# Designing a nanobody against a DUF4242 protein

The target is a bacterial DUF4242 domain-containing protein.

Target sequence: MPRYLIERTFPDGLNLPMNDIGATALGGIIMRNAEKGVTWVQSFVSPDKSKSFCIYDSPSPEAIRSTAQKNSLPVDKITEVRVLDPYFYR

Starting nanobody, numbered sequentially along its chain: QVQLQESGGGLVQPGGSLRLSCAASGSTDSILIMGWYRQVPGKERELVATIATTDVLIFADSARGRFTISRGNAKNTVYLQMNNLKPEDTAVYYCWSLILLGTFYETWGQGTQVTVSS

The two are predicted to dock like this:
């Protein structure tokens, strides 16, 4: 499964509640993504919460754009990436 | 945008029951979670119960076991059944939703008064 880096900008900040409500909201997004074969791997959020850098496994960048539109999430850029993990090197 | 309208508040004796209703309109496909908060004058709003589109429920400890939350056949209506009401349940009850539309934000109803008194 190809892996992608998705950059997003939130002019008013990513306002995800950092509690059980936020976790529950993410569950709904995960279910919508799965309908298109898109799997959330990990996300990084800037300290001011104005940007996110999301790692997804997806059959295509079009599937990522489709799920982002369905979830009403912004997409600045989608870049196909490969894993480079120090654990795999000596 | 999402609009929320509550109904069902009123005066009830201790030990009684009330059912609150909330109808959402507008961009209802953007709703991830609906639920209820309450506010006693001079205090901050506090969570009562929520139901997500995934059917995951969250209850405040004060509501657990006495209150139930459910969705109507159309996904944009939510009910709060409140049983064994106590004077400390007296508050303004607000319908609330969490929406994803560019980012996460909250939408509030106008509130409905629930009074539990002899």
């Amino acid at each position: 499964m190809p892996r992608y880096l998705i950059e997003r900008t939130f002019p008013d900040g990513l306002n995800l509640p950092m509690n059980d409500i936020g976790a529950t909201a993410l569950g709904g997004i995960i279910m919508r993504n799965a309908e298109k074969g898109v799997t959330w791997v990990q996300s990084f959020v800037s300290p001011d919460k104005s940007k996110s850098f999301c790692i997804y496994d997806s059959p295509s960048p079009e599937a990522i754009r489709s799920t982002a539109q369905k979830n009403s999430l912004p997409v600045d850029k989608i870049t196909e990436v490969r894993v480079l993990d120090p654990y795999f090197y000596r | 945008q999402v609009q929320l309208q509550e109904s069902g508040g009123g005066l009830v004796q201790p030990g009684g029951s009330l059912r609150l209703s909330c109808a959402a309109s507008g961009s209802t496909d953007s709703i991830l979670i609906m639920g209820w908060y309450r506010q006693v004058p001079g205090k901050e709003r506090e969570l009562v119960a929520t139901i997500a589109t995934t059917d995951v429920l969250i209850f405040a400890d004060s509501a657990r076991g006495r209150f139930t939350i459910s969705r109507g056949n159309a996904k944009n209506t939510v009910y709060l059944q409140m049983n064994n009401l106590k004077p400390e349940d007296t508050a303004v009850y607000y319908c609330w939703s969490l929406i994803l539309l560019g980012t996460f934000y909250e939408t509030w109803g106008q509130g409905t008064q629930v009074t539990v008194s002899s």

All structures and binding effects here are a model's presumably reasonable guesses, not measurements.

## 1. L98T

The binder's L98, in CDR3, rests against target P17. Can a smaller, polar threonine do that job?

Result: Predicted binding is far weaker. The model cannot place the mutant reliably, suggesting that this position needs hydrophobic bulk.

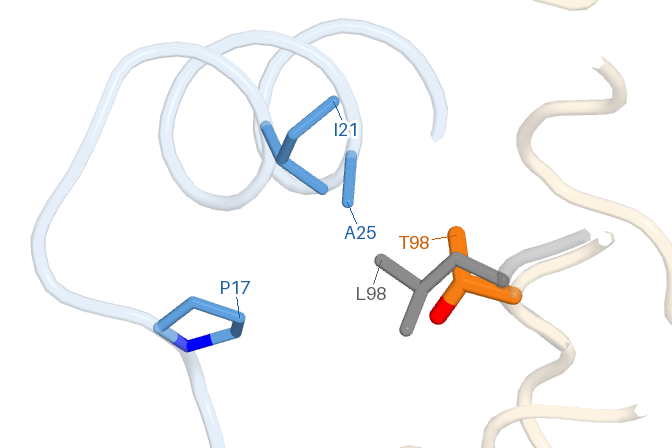
L98T beside target P17, I21 and A25, with the old side chain gray, the new one orange and target residues blue. In every panel, a dashed line is a polar contact in that particular model; the description keeps to bonds found in a majority of the models.

## 2. I33F + L100N

In the binder, CDR1's I33 meets target helix residues I21, T24 and A25, while CDR3's L100 meets target I29, N71 and L73. What if the first turns aromatic and the second polar?

Result: Computed binding goes down sharply, and no dependable pose emerges. Crowding at 33 or lost hydrophobic contact at 100 could be responsible.

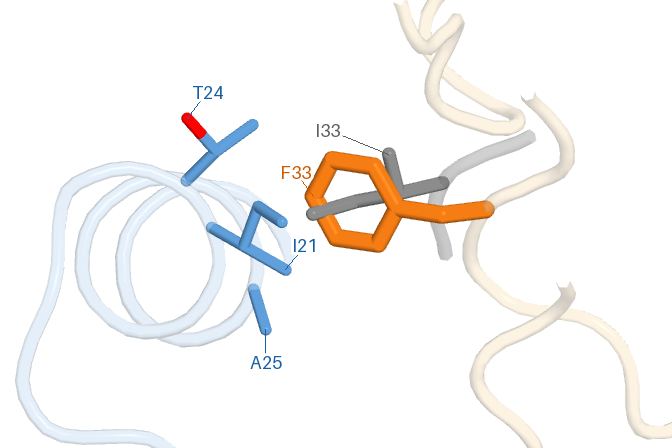
I33F with target I21, T24 and A25.

## 3. T103K

The binder's T103, in CDR3, hydrogen-bonds to the backbone of target loop residues G13 and N15. How does a long, charged lysine compare?

Result: The substitution is predicted to be very damaging. K103 forms a salt bridge with target D12, and binder L32 reaches target I29, but the backbone bonds vanish. An exposed charge pair probably cannot replace them.

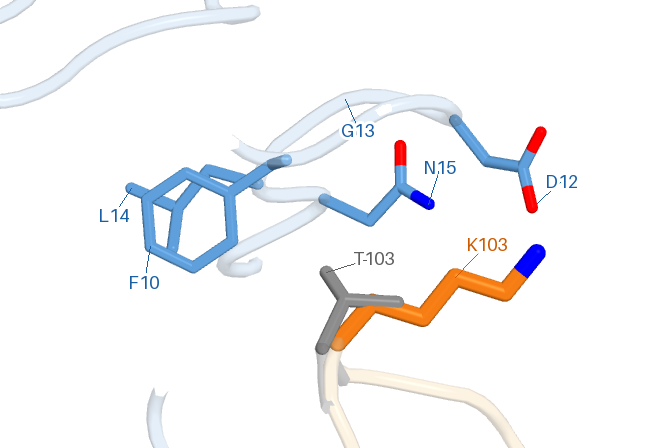
T103K with target F10 and D12 through N15.

## 4. L100V + F104W

Along CDR3 from L100, the binder's F104 lies against target L14, N15, L16 and I29, with a backbone hydrogen bond to N15. What comes of shrinking the leucine and enlarging the ring?

Result: Predicted affinity falls. V100 keeps only target L73, while W104 adds target F10 and L73 but loses the hydrogen bond. Either loss might outweigh the gains here and elsewhere.

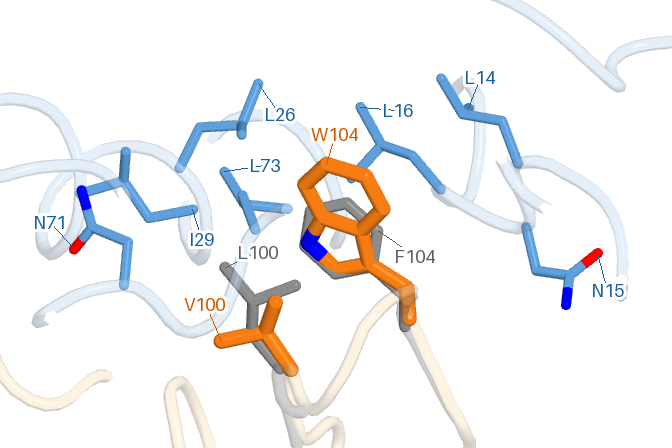
L100V + F104W with target L14, N15, L16, I29, N71 and L73.

## 5. T54M

In CDR2, the binder's T54 touches target helix residue M31. Does a longer, greasier side chain suit that neighbor?

Result: The predicted effect is negative. M54 still touches only M31, so the contacts leave the decline unexplained.

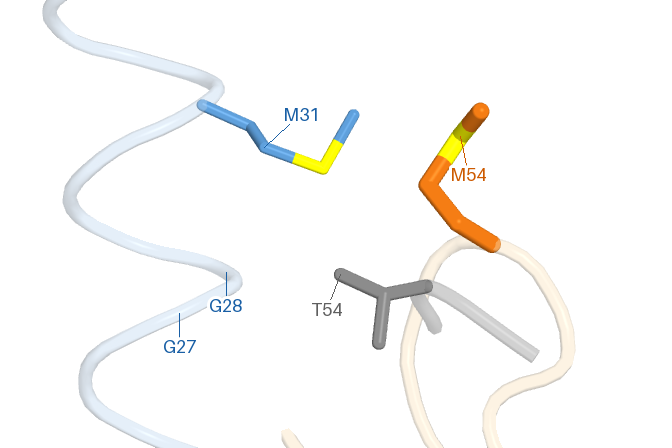
T54M with target G27, G28 and M31.

## 6. T103H

Can histidine, polar but ring-shaped, take over binder T103's bonds to the target backbone at G13 and N15?

Result: Computed binding goes down. H103 merely grazes the target loop and makes neither bond. Its ring is probably too bulky to line up with them.

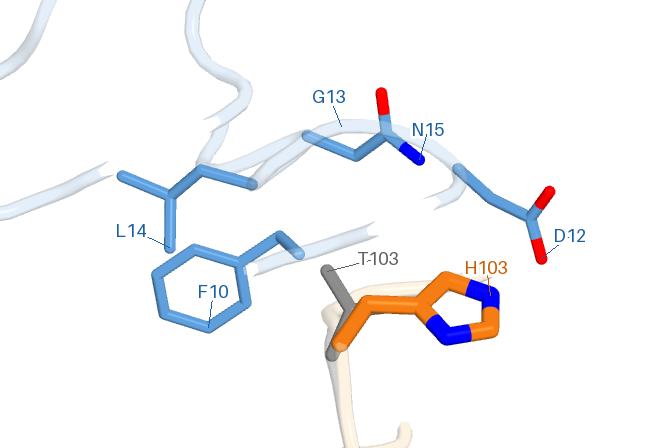
T103H with target F10 and D12 through N15.

## 7. G102N

The binder's G102, in CDR3, shares a backbone-to-backbone hydrogen bond with target S72. Does this position have to be glycine?

Result: Asparagine is predicted to be tolerated, and the running best stays. The bond survives, presumably because it needs no particular side chain, although binder D29 loses its backbone bond to target R32.

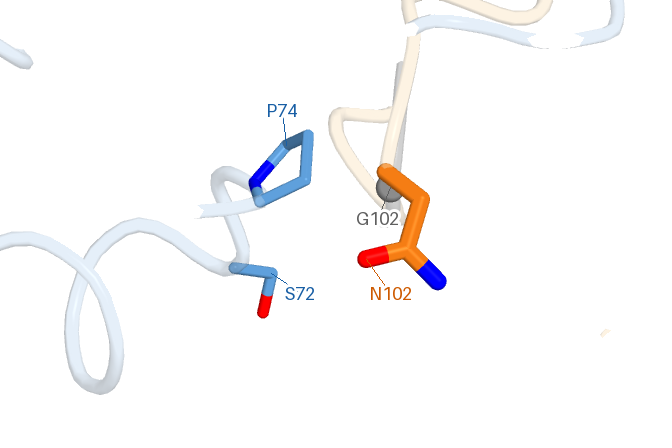
G102N with target S72 and P74.

## 8. I33L

The binder's I33 covers target I21, T24 and A25. Does it matter where its side chain branches?

Result: Predicted binding is about the same, so I33 is retained. Leucine lets go of target I21 but keeps T24 and A25, which appears to be enough.

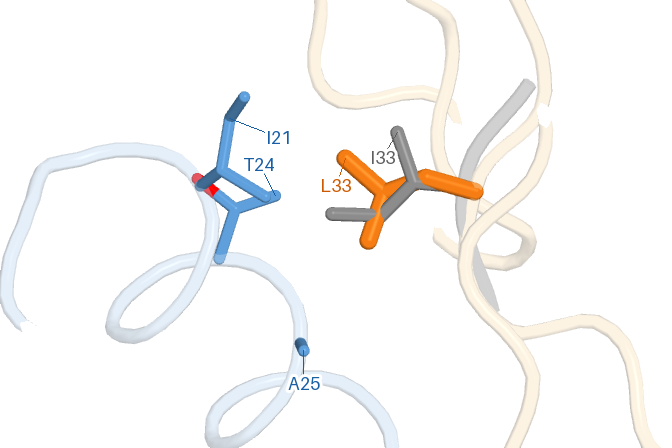
I33L with target I21, T24 and A25.

## 9. F104Q

Can glutamine stand in for the binder's F104 among target L14, N15, L16 and I29?

Result: Predicted affinity falls steeply, and the model finds no convincing complex. A flexible amide is probably a poor cover for this largely hydrophobic patch.

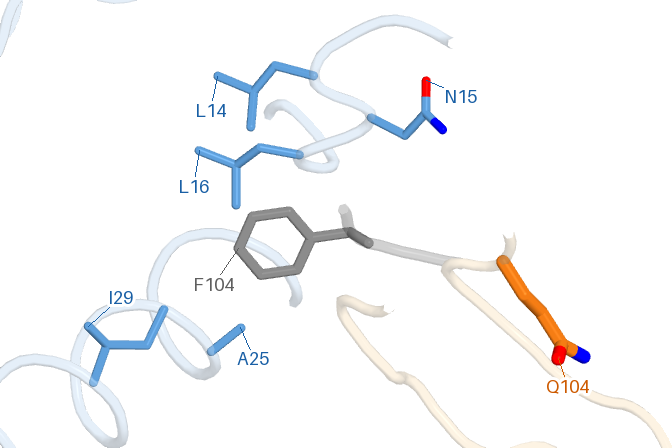
F104Q, laid onto the earlier design's pose, with target L14, N15, L16, A25 and I29.

## 10. L101V

The binder's L101, in CDR3, only brushes target S72. What does shortening it do?

Result: Computed binding holds level, and the substitution is not kept. V101 is equally peripheral, which likely explains the tolerance. A new hydrogen bond between binder Y105 and target D12 brings no evident benefit.

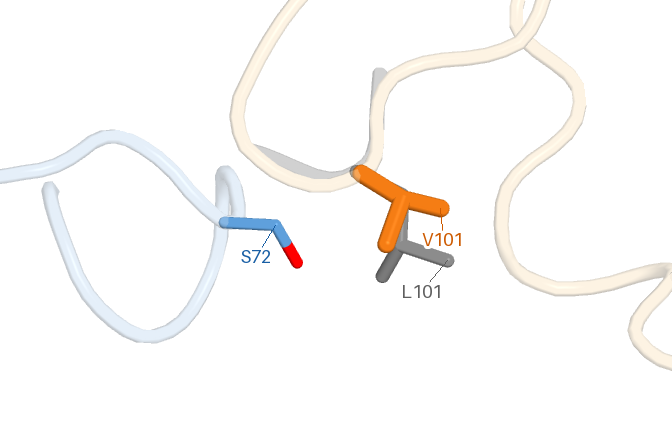
L101V with target S72.

## 11. D29W + F104N

The binder's D29, in CDR1, makes a backbone hydrogen bond with target R32, and its F104 covers the patch around target L16. What if 29 gains a ring while 104 gives one up?

Result: The pair is predicted to be severely damaging, with no trustworthy pose. Given F104Q, an amide at 104 could suffice to explain this, but D29W's share is unknown.

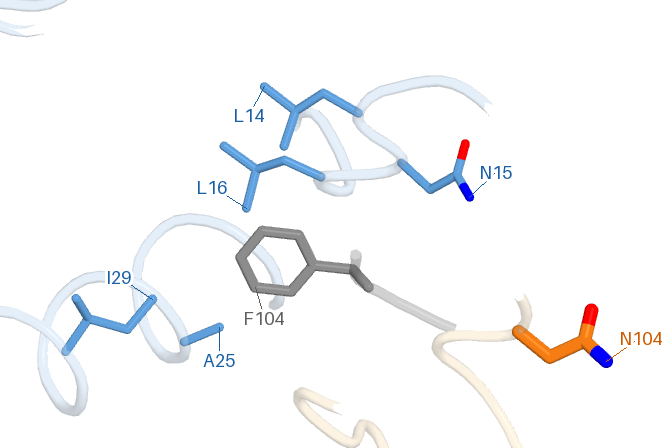
F104N, laid onto the earlier design's pose, with target L14, N15, L16, A25 and I29.

## 12. G102F + T103N

The binder's G102 and T103 bond to the target backbone, the first at S72 and the second at G13 and N15. How do phenylalanine and asparagine fare here?

Result: Predicted binding is stronger, and this mutant becomes the running best. Those bonds persist, while F102 settles against target S72, L73 and P74, and N103 reaches target F10. Extra contact with the bonds intact plausibly helps, though this mutant cannot divide the credit.

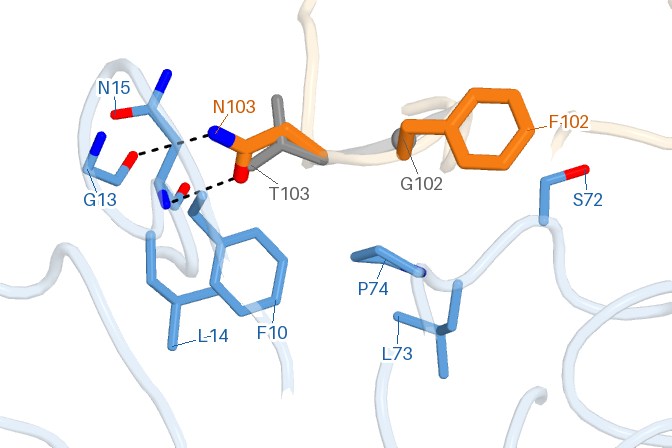
G102F + T103N with target F10, G13, L14, N15, S72, L73 and P74.

## 13. N103T + Y105F

The binder's N103 touches target F10 and bonds to target G13 and N15, while Y105, also in CDR3, has no consistent partner. What follows from restoring threonine and removing the tyrosine's hydroxyl?

Result: Computed binding goes down. T103 keeps the bonds but misses F10, binder F102 leaves target L73 and P74, and F105 remains unengaged. The lost contacts point tentatively to position 103.

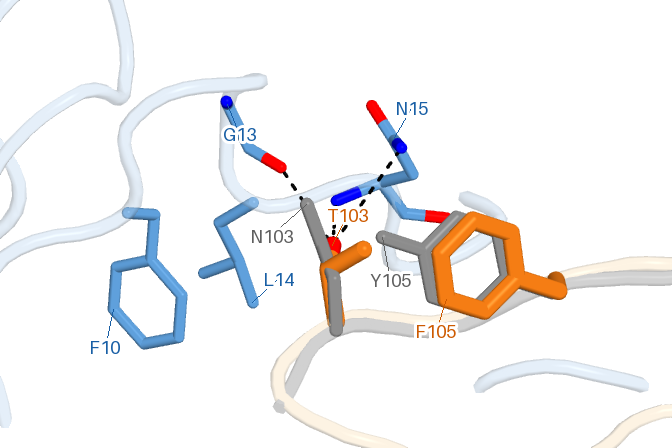
N103T + Y105F with target F10, G13, L14 and N15.

## 14. N103T

What if only binder N103, with its F10 contact and its bonds to the target loop, is changed?

Result: Predicted affinity falls, so this substitution is costly by itself. T103 still bonds to target G13 and N15 but loses F10, and binder F102 again slips off target L73 and P74. Asparagine may help seat this stretch of CDR3.

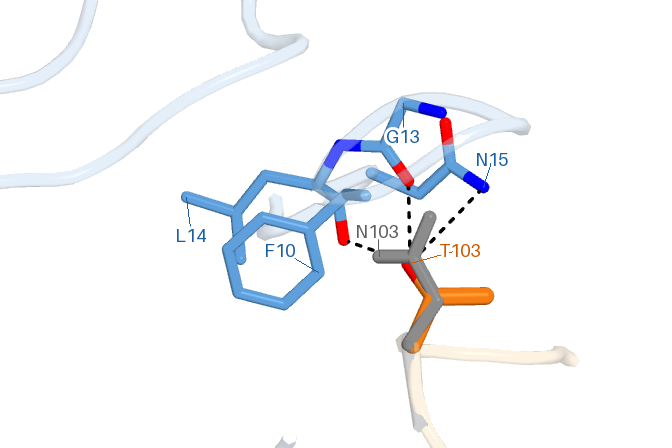
N103T with target F10, G13, L14 and N15.

## 15. L98F

The binder's L98 still touches just target P17. How does a larger, aromatic side chain fit?

Result: The substitution is predicted to be advantageous and joins F102 and N103 in the running best. F98 spans target P17, I21 and A25, probably filling space between loop and helix. That apparently outweighs binder I58 losing target I21, and binder F102 losing target L73 and P74.

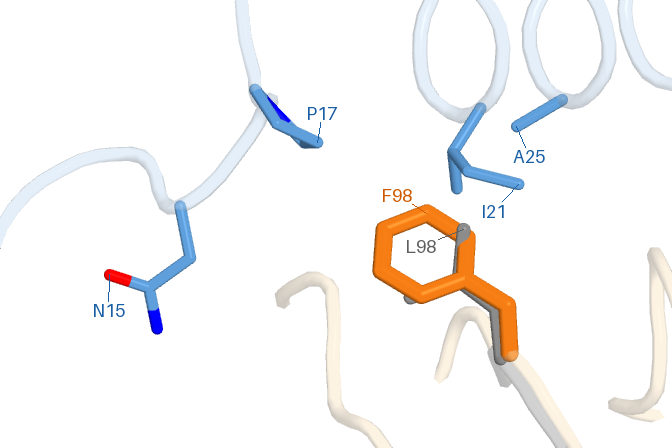
L98F with target N15, P17, I21 and A25.

## 16. F102G + N103T

The binder's F102 now touches and bonds to target S72, while N103 engages target F10, G13 and N15. With F98 present, can both return to their starting residues?

Result: The predicted effect is negative. The hydrogen bonds remain, but the side-chain contacts with target S72 and F10 disappear. Either loss could contribute.

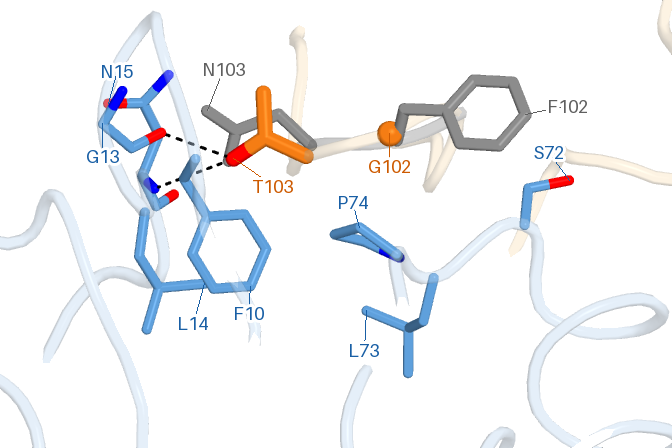
F102G + N103T with target F10, G13, L14, N15, S72, L73 and P74.

## 17. N103T

With binder F98 and F102 both in place, can threonine match N103 against target F10, G13 and N15?

Result: Predicted binding is weaker. T103 keeps only the bond to G13. Asparagine's longer reach seems to suit this loop with either leucine or phenylalanine at 98.

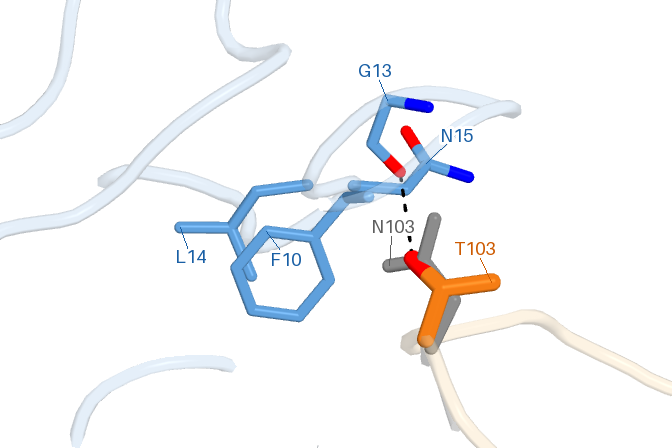
N103T with target F10, G13, L14 and N15.

## The final design

The best design overall carries L98F + G102F + T103N. Its predicted binding is far stronger than the starting nanobody's, and its interface is modelled with confidence.

Final sequence: QVQLQESGGGLVQPGGSLRLSCAASGSTDSILIMGWYRQVPGKERELVATIATTDVLIFADSARGRFTISRGNAKNTVYLQMNNLKPEDTAVYYCWSFILLFNFYETWGQGTQVTVSS

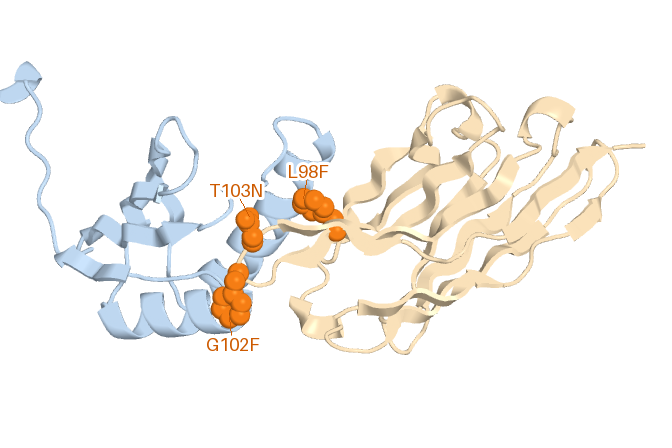
The final complex, with the target pale blue, the binder pale orange and side chains that differ from the start as orange spheres.

## What does this target want?

The predictions favor a largely hydrophobic CDR3 secured by hydrogen bonds to the target backbone. They prefer phenylalanine at binder 98, against target P17, I21 and A25, and at binder 104, against target L14, N15, L16 and I29. Binder 103 does best with a compact, neutral amide that bonds to target G13 and N15 while reaching F10.

Binder 102 bonds to target S72 with varied side chains, and phenylalanine's own benefit there was never isolated. Leucine is the cautious choice at binder 100, beside target I29 and L73, though it was never changed alone. Binder 33 accepts isoleucine or leucine along the target helix, and 101 accepts leucine or valine.

The predictions argue against small or polar replacements at binder 98 and 104, methionine at 54, and lysine or histidine at 103, even when a salt bridge is on offer.